The target is a bacterial protein annotated as an addiction module antitoxin, and the sequence here may be a single domain of it. Its binding site is rich in arginine and spans strands, loops and a helical stretch near the C-terminus.

Target sequence: MNGRYRVELAESARRDLKKVSPQVKEEILAAIEELADGPRPVGCRKVRGADAYRIRVGAYRVIYQVFDVRLVVMVVRVGHRREVYRGFG

The starting design is a 93-residue minibinder that meets the site with helices 1 and 3.

Starting sequence: DEFDKLVDYMQDLWEKQEKAADNGDFKTFEKNLKKLGKALVKLIRKFGKRGRRYVKFFADDVGDDFEDRYKKRAPGAYKAMKKLLSQDWDAVQ

This is the structural model for those sequences.
Amino acid sequence: MNGRYRVELAESARRDLKKVSPQVKEEILAAIEELADGPRPVGCRKVRGADAYRIRVGAYRVIYQVFDVRLVVMVVRVGHRREVYRGFG
Amino acid sequence: DEFDKLVDYMQDLWEKQEKAADNGDFKTFEKNLKKLGKALVKLIRKFGKRGRRYVKFFADDVGDDFEDRYKKRAPGAYKAMKKLLSQDWDAVQ
């Protein structure tokens, strides 16, 4: 059992979020904040070929890294499932 | 670029097979599924590591969504899709 994680947004995730409507952005940010209390929630998946995890928010995906020693969650990409994997990696 | 164009084509095939599965149009579903399989292999062969990484992310993500929607309501379509997505993409040359 680890303590509460600090959630950070990589520059790529910040750019991704600018493209999302305000209502969808609020839902995504709420889900991201919940990762602070548990970075591997039910329904998360390990992203094959990367040291990262994914959660789903409707049709959107949040891709993030977890650093358990530092208690950091780094959100690296956010996007619609059709698009989010094109630039990832 | 050429990678993005092939991904667009593959994503269009994905959407067509989803519509066909929703409509019970098994012939159209199978046609687009075969084309989808060829497009996934082409991504790997043409773009190497970049293509393989994309295909693995794609297959992993959509497999869960497809199972949730179709395993019960269209088991034949689900079985065909699971067979396609469960390939060893690292073995594709």

All structures and changes in binding described here are computed from modelled interfaces, not measured. Each design makes one or two substitutions in the binder and is compared with the best design so far, on which it is built.

The first design is Tyr54→Asn + Asp90→Glu. Tyr54, on helix 3, rests against the target's Tyr85, while Asp90 lies in a loop with no lasting target contact. The result is a loss of predicted affinity. The variant cannot be placed reliably on the target, so its contacts are unknown. Losing the aromatic packing is a plausible cause, although the two substitutions are not separated.

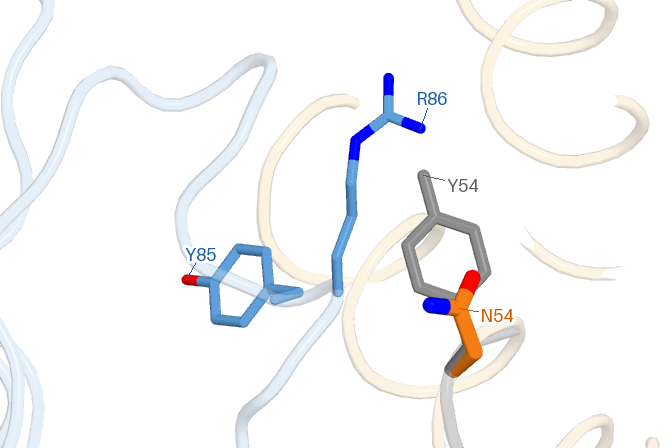
Tyr54→Asn laid onto the earlier design's pose, with the old side chain gray, the new one orange, and the target's Tyr85 and Arg86 blue. Each close-up shows one of several predicted models, with close polar atoms joined by dashes; the text counts only contacts that most of the models share.

Asp4→Gly alters a residue early in helix 1 that has a backbone hydrogen bond with the target's Arg86. Under this substitution, predicted binding is worse, and no dependable bound structure emerges. Glycine may loosen the helix, and it also removes a negative charge from beside the arginine.

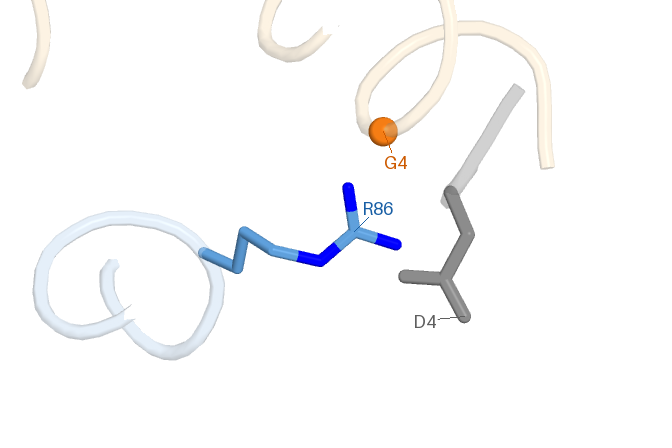
Asp4→Gly beside the target's Arg86.

In Phe3→Leu + Asp64→Met, the original Phe3 on helix 1 only grazes the target's Arg86, whereas Asp64 on helix 3 forms salt bridges with the target's Arg45 and Arg54. This variant is predicted to be a weaker binder than the start. Its position on the target is uncertain. Methionine cannot replace the salt bridges, which makes it the likelier cause, but the leucine may contribute.

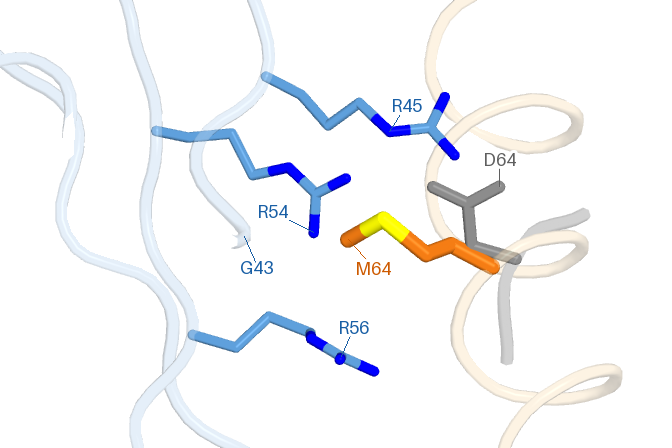
Asp64→Met with the target's Gly43, Arg45, Arg54 and Arg56.

Glu18→Lys + Tyr54→Phe changes a helix 1 glutamate paired with the target's Arg81, together with the tyrosine lying against the target's Tyr85. Predicted affinity falls, and the model settles on no clear binding arrangement. Lysine could repel the arginine, and phenylalanine keeps the ring but lacks the hydroxyl. Either change might be responsible.

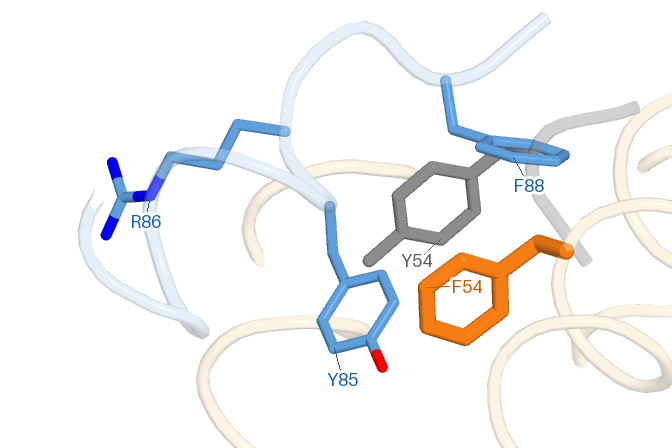
Tyr54→Phe near the target's Tyr85, Arg86 and Phe88.

Asp8→Trp replaces a helix 1 residue that forms a salt bridge with the target's Arg86. With tryptophan here, modelled binding is worse. There is no trustworthy structure to inspect, but a bulky neutral ring cannot keep the charge pair and may also crowd its neighbours.

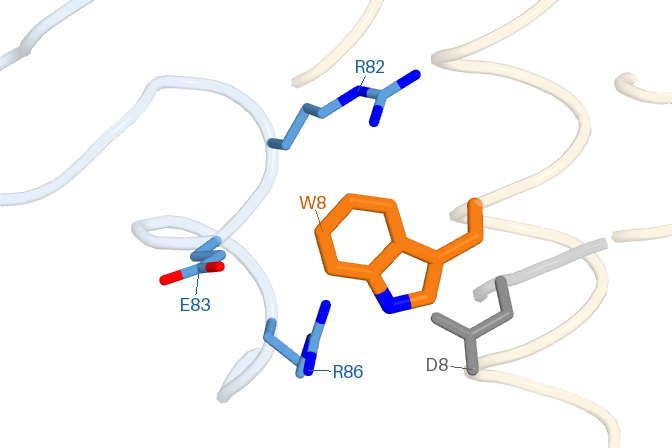
Asp8→Trp with the target's Arg82, Glu83 and Arg86.

Lys56→Glu reverses a charge on helix 3, where the lysine lies against the target's similarly positive Arg48. The variant is predicted to bind about as well as the start and is not kept. Glutamate still touches that arginine and removes the like-charge pairing, but it forms no salt bridge. Charge at this position seems to matter little.

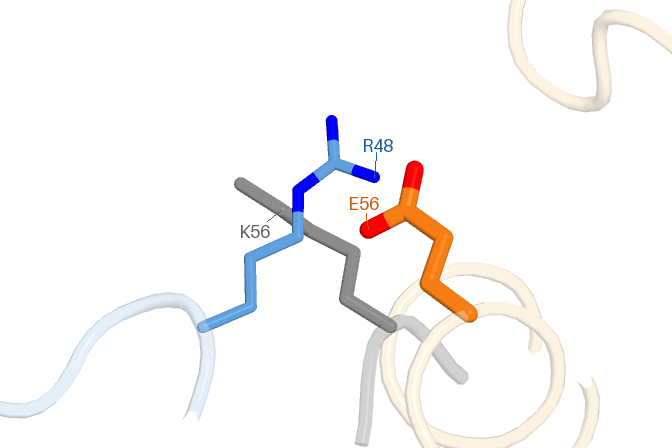
Lys56→Glu beside the target's Arg48.

Tyr54→Ala trims the side chain that meets the target's Tyr85 to a methyl group. Predicted affinity drops, so the start remains the best design so far. The variant has no reliable placement on the target. Because this substitution comes alone, it suggests that the tyrosine itself matters, probably through packing that alanine is too small to supply.

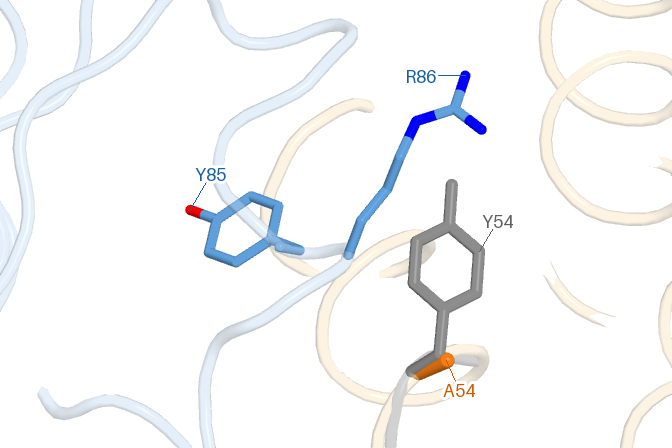
Tyr54→Ala laid onto the earlier design's pose, near the target's Tyr85 and Arg86.

Phe57→Asn changes a helix 3 residue that sits among the target's Val47, Arg48, Tyr85 and Phe88. Under this substitution, predicted binding is far better, and it is carried forward. Asn57 still touches the target's Arg48 and Tyr85, and adds a hydrogen bond to the backbone of that arginine. Nearby, the binder's Arg53 gains contact with the target's Arg48 and Gly49, and the binder's Tyr54 with the target's Arg86. A small amide probably suits this loop because it can satisfy a backbone polar group, which a phenyl ring cannot, while letting the helix settle closer.

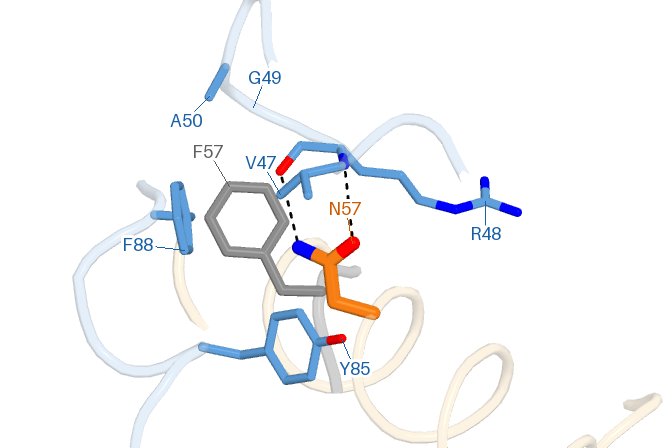
Phe57→Asn among the target's Val47, Arg48, Gly49, Tyr85 and Phe88.

Arg53→Asn lies one turn earlier on helix 3, where the arginine now touches the target's Arg48, Gly49 and Phe88. The variant is a stronger predicted binder and becomes the best design so far. Asn53 rests against the target's Arg48 and Gly89, and the binder's Phe3 gains contact with the target's Arg86. Taking a long, positive side chain away from an arginine-rich surface may be what helps.

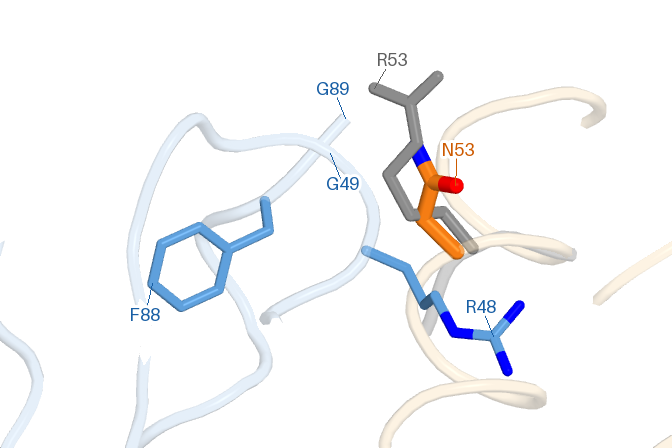
Arg53→Asn with the target's Arg48, Gly49, Phe88 and Gly89.

Gln11→Trp enlarges a helix 1 residue that leans on the target's Arg82. It brings a gain in predicted affinity and is kept. Trp11 contacts both Arg81 and Arg82 of the target. A broad indole ring is a good surface for arginine side chains to lie along, which may explain the gain. There are apparent costs: the binder's Asp8 loses a salt bridge to the target's Arg82 and comes near the target's negative Glu83, and the binder's Asp61 stops packing against the target's Arg61.

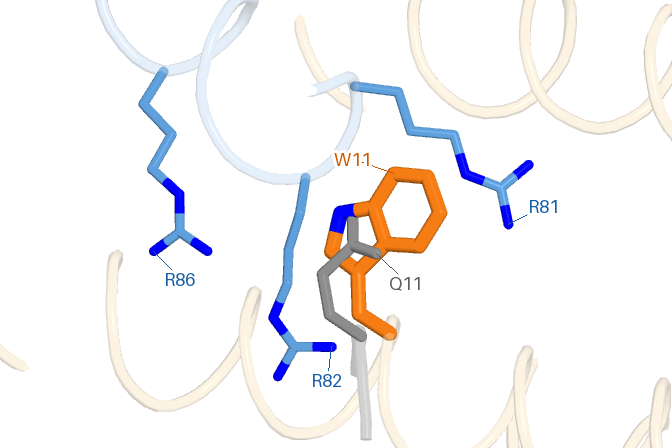
Gln11→Trp with the target's Arg81, Arg82 and Arg86.

Asn57→Gln adds one methylene to the amide that hydrogen bonds to the backbone of the target's Arg48. With the longer side chain, computed binding is worse. Gln57 keeps that bond and its contact with the target's Tyr85, but no longer packs against Arg48, and the binder's Asn53 loses touch with the target's Arg48 and Gly49. Salt bridges gained elsewhere do not compensate. The extra length probably holds the helix away from the loop.

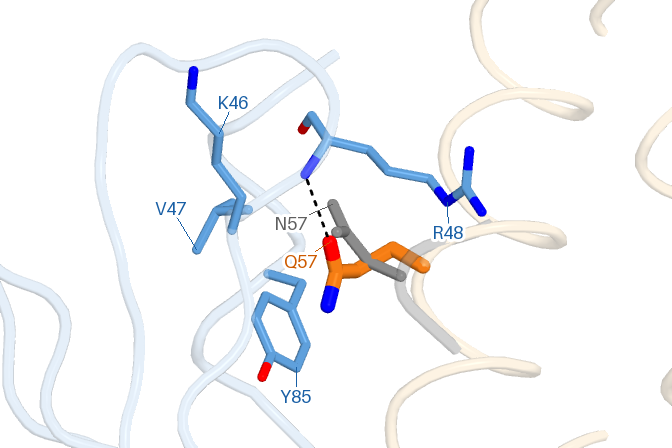
Asn57→Gln near the target's Lys46, Val47, Arg48 and Tyr85.

Asp64→Trp replaces the helix 3 carboxylate that bridges the target's Arg45 and Arg54. The variant is predicted to bind more weakly than the best design so far. Tryptophan spreads over the target's Gly43, Arg45, Arg54, Ile55 and Arg56, with a backbone hydrogen bond to Arg56. However, the original salt bridges disappear, and the binder's Asp60 trades the target's Arg45 for Arg54. Wider contact seems a poor exchange for charge pairing in this part of the site.

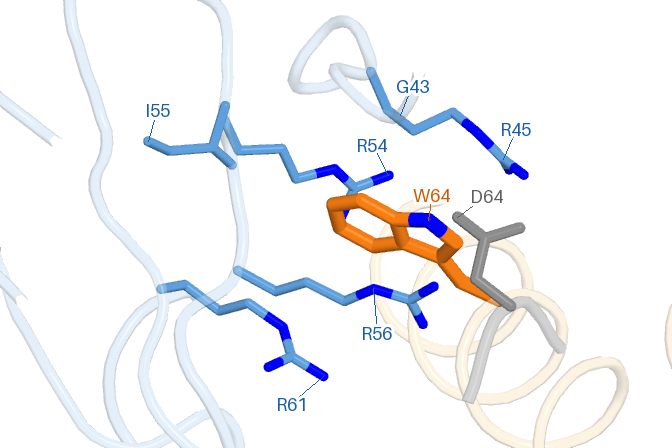
Asp64→Trp with the target's Gly43, Arg45, Arg54, Ile55 and Arg56.

Lys56→His returns to the lysine lying beside the target's Arg48. Predicted binding is essentially unaffected, and the lysine stays. Histidine touches the arginine and hydrogen bonds to it, while the binder's Asp60 loses its salt bridge to the same residue. These effects may cancel, or, as the glutamate variant also suggests, the position may simply be tolerant.

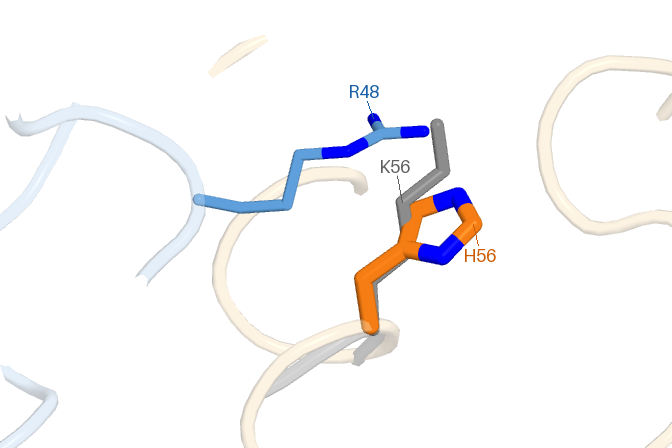
Lys56→His beside the target's Arg48.

Glu18→Leu removes the helix 1 charge that pairs with the target's Arg81. The variant is an about equally effective binder in the prediction and is not carried forward. Leucine makes no consistent target contact, but the binder's Asp61 picks up a salt bridge and a backbone hydrogen bond with that arginine. Having another partner within its reach may be what makes the glutamate dispensable here.

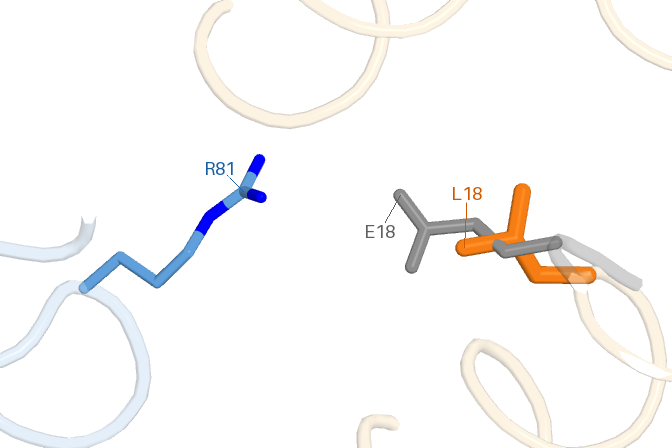
Glu18→Leu near the target's Arg81.

Glu15→Asp shortens a helix 1 side chain that forms a salt bridge with the target's Arg82. Predicted affinity is about level, so the glutamate is retained. Aspartate makes the same salt bridge, and the flexible arginine can presumably accommodate either length.

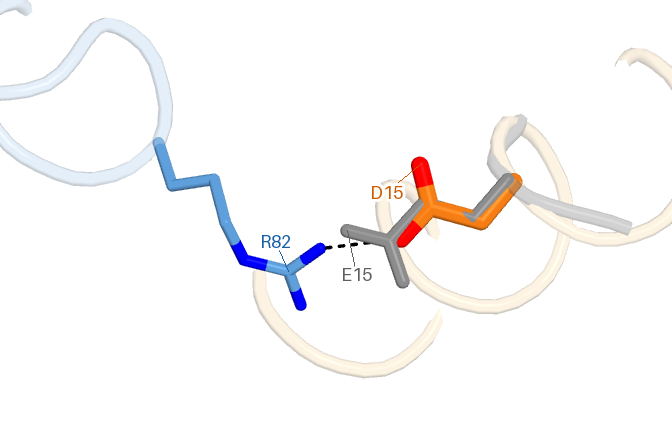
Glu15→Asp beside the target's Arg82.

Asn57→Phe puts the starting residue back in place of the amide that contacts the target's Arg48 and Tyr85, now with Asn53 and Trp11 present in the binder. Under this reversal, modelled binding is worse, and asparagine stays. The ring again reaches the target's Val47 and Phe88, but the backbone hydrogen bond is gone and the binder's Asn53 parts from the target's Arg48 and Gly49. Together with the glutamate-sized amide of the Gln57 variant, this suggests that the position needs compactness as well as hydrogen bonding.

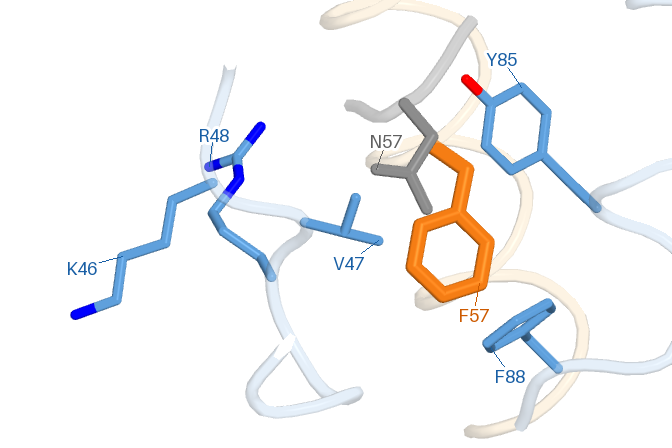
Asn57→Phe among the target's Val47, Arg48, Tyr85 and Phe88.

Trp14→Val + Asp61→Asn changes both contacting helices. Trp14 on helix 1 only brushes the target's Arg81, while Asp61 on helix 3 has a salt bridge with the target's Arg61 and a hydrogen bond to the target's Tyr85. The variant is predicted to be a stronger binder, and both substitutions are kept. Val14 remains at the margin of the interface. Asn61 hydrogen bonds to the target's Arg54, Arg61 and Tyr85, and the binder's Asp8 regains its salt bridge with the target's Arg82. The amide's wider hydrogen bonding is a plausible reason, but neither substitution is tested alone.

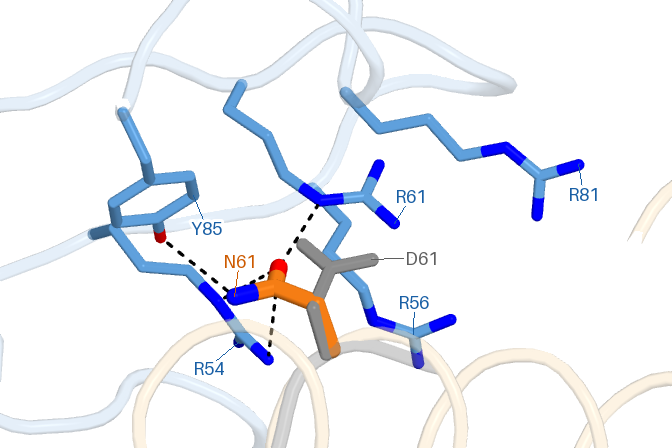
Asp61→Asn with the target's Arg54, Arg56, Arg61, Arg81 and Tyr85.

The best design overall carries Gln11→Trp + Trp14→Val + Arg53→Asn + Phe57→Asn + Asp61→Asn. It is predicted to bind far better than the start, and its interface is modelled with confidence.

Final sequence: DEFDKLVDYMWDLVEKQEKAADNGDFKTFEKNLKKLGKALVKLIRKFGKRGRNYVKNFADNVGDDFEDRYKKRAPGAYKAMKKLLSQDWDAVQ

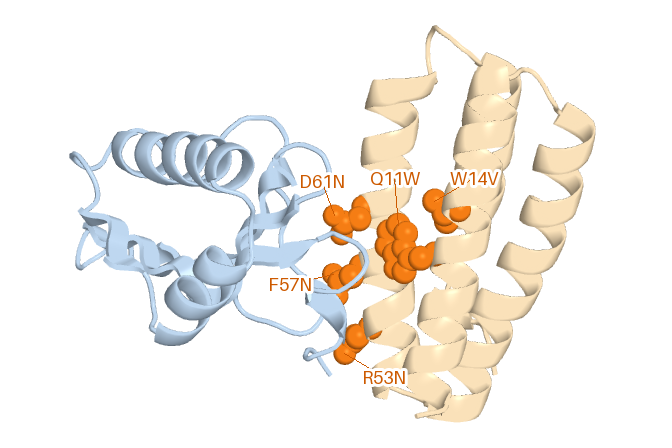
The whole final complex, with the target pale blue, the binder pale orange, and the side chains that differ from the start as orange spheres.

The predictions favor a binder that meets this target's arginines with acidic side chains and uses small neutral amides at selected points on helix 3. The clearest preference is for asparagine at binder position 57, where it bonds to the backbone of the target's Arg48. Asparagine is also favored over arginine at 53, and at 61 when accompanied by valine at 14. The binder's Tyr54 supplies packing against the target's Tyr85 and Arg86. Its Asp64 pairs with the target's Arg45 and Arg54, flanked by salt bridges from its Asp60 and Asp65, which are not varied.

On binder helix 1, the predictions favor aspartates at 4 and 8 facing the target's Arg86, and tryptophan at 11 against the target's Arg81 and Arg82. There is more freedom at binder position 15, which accepts either acid, at 18, which accepts leucine, and at 56, which accepts glutamate or histidine. The choices to avoid are glycine at 4, a large neutral residue in place of the aspartate at 8 or 64, a small side chain at 54, and glutamine or phenylalanine at 57.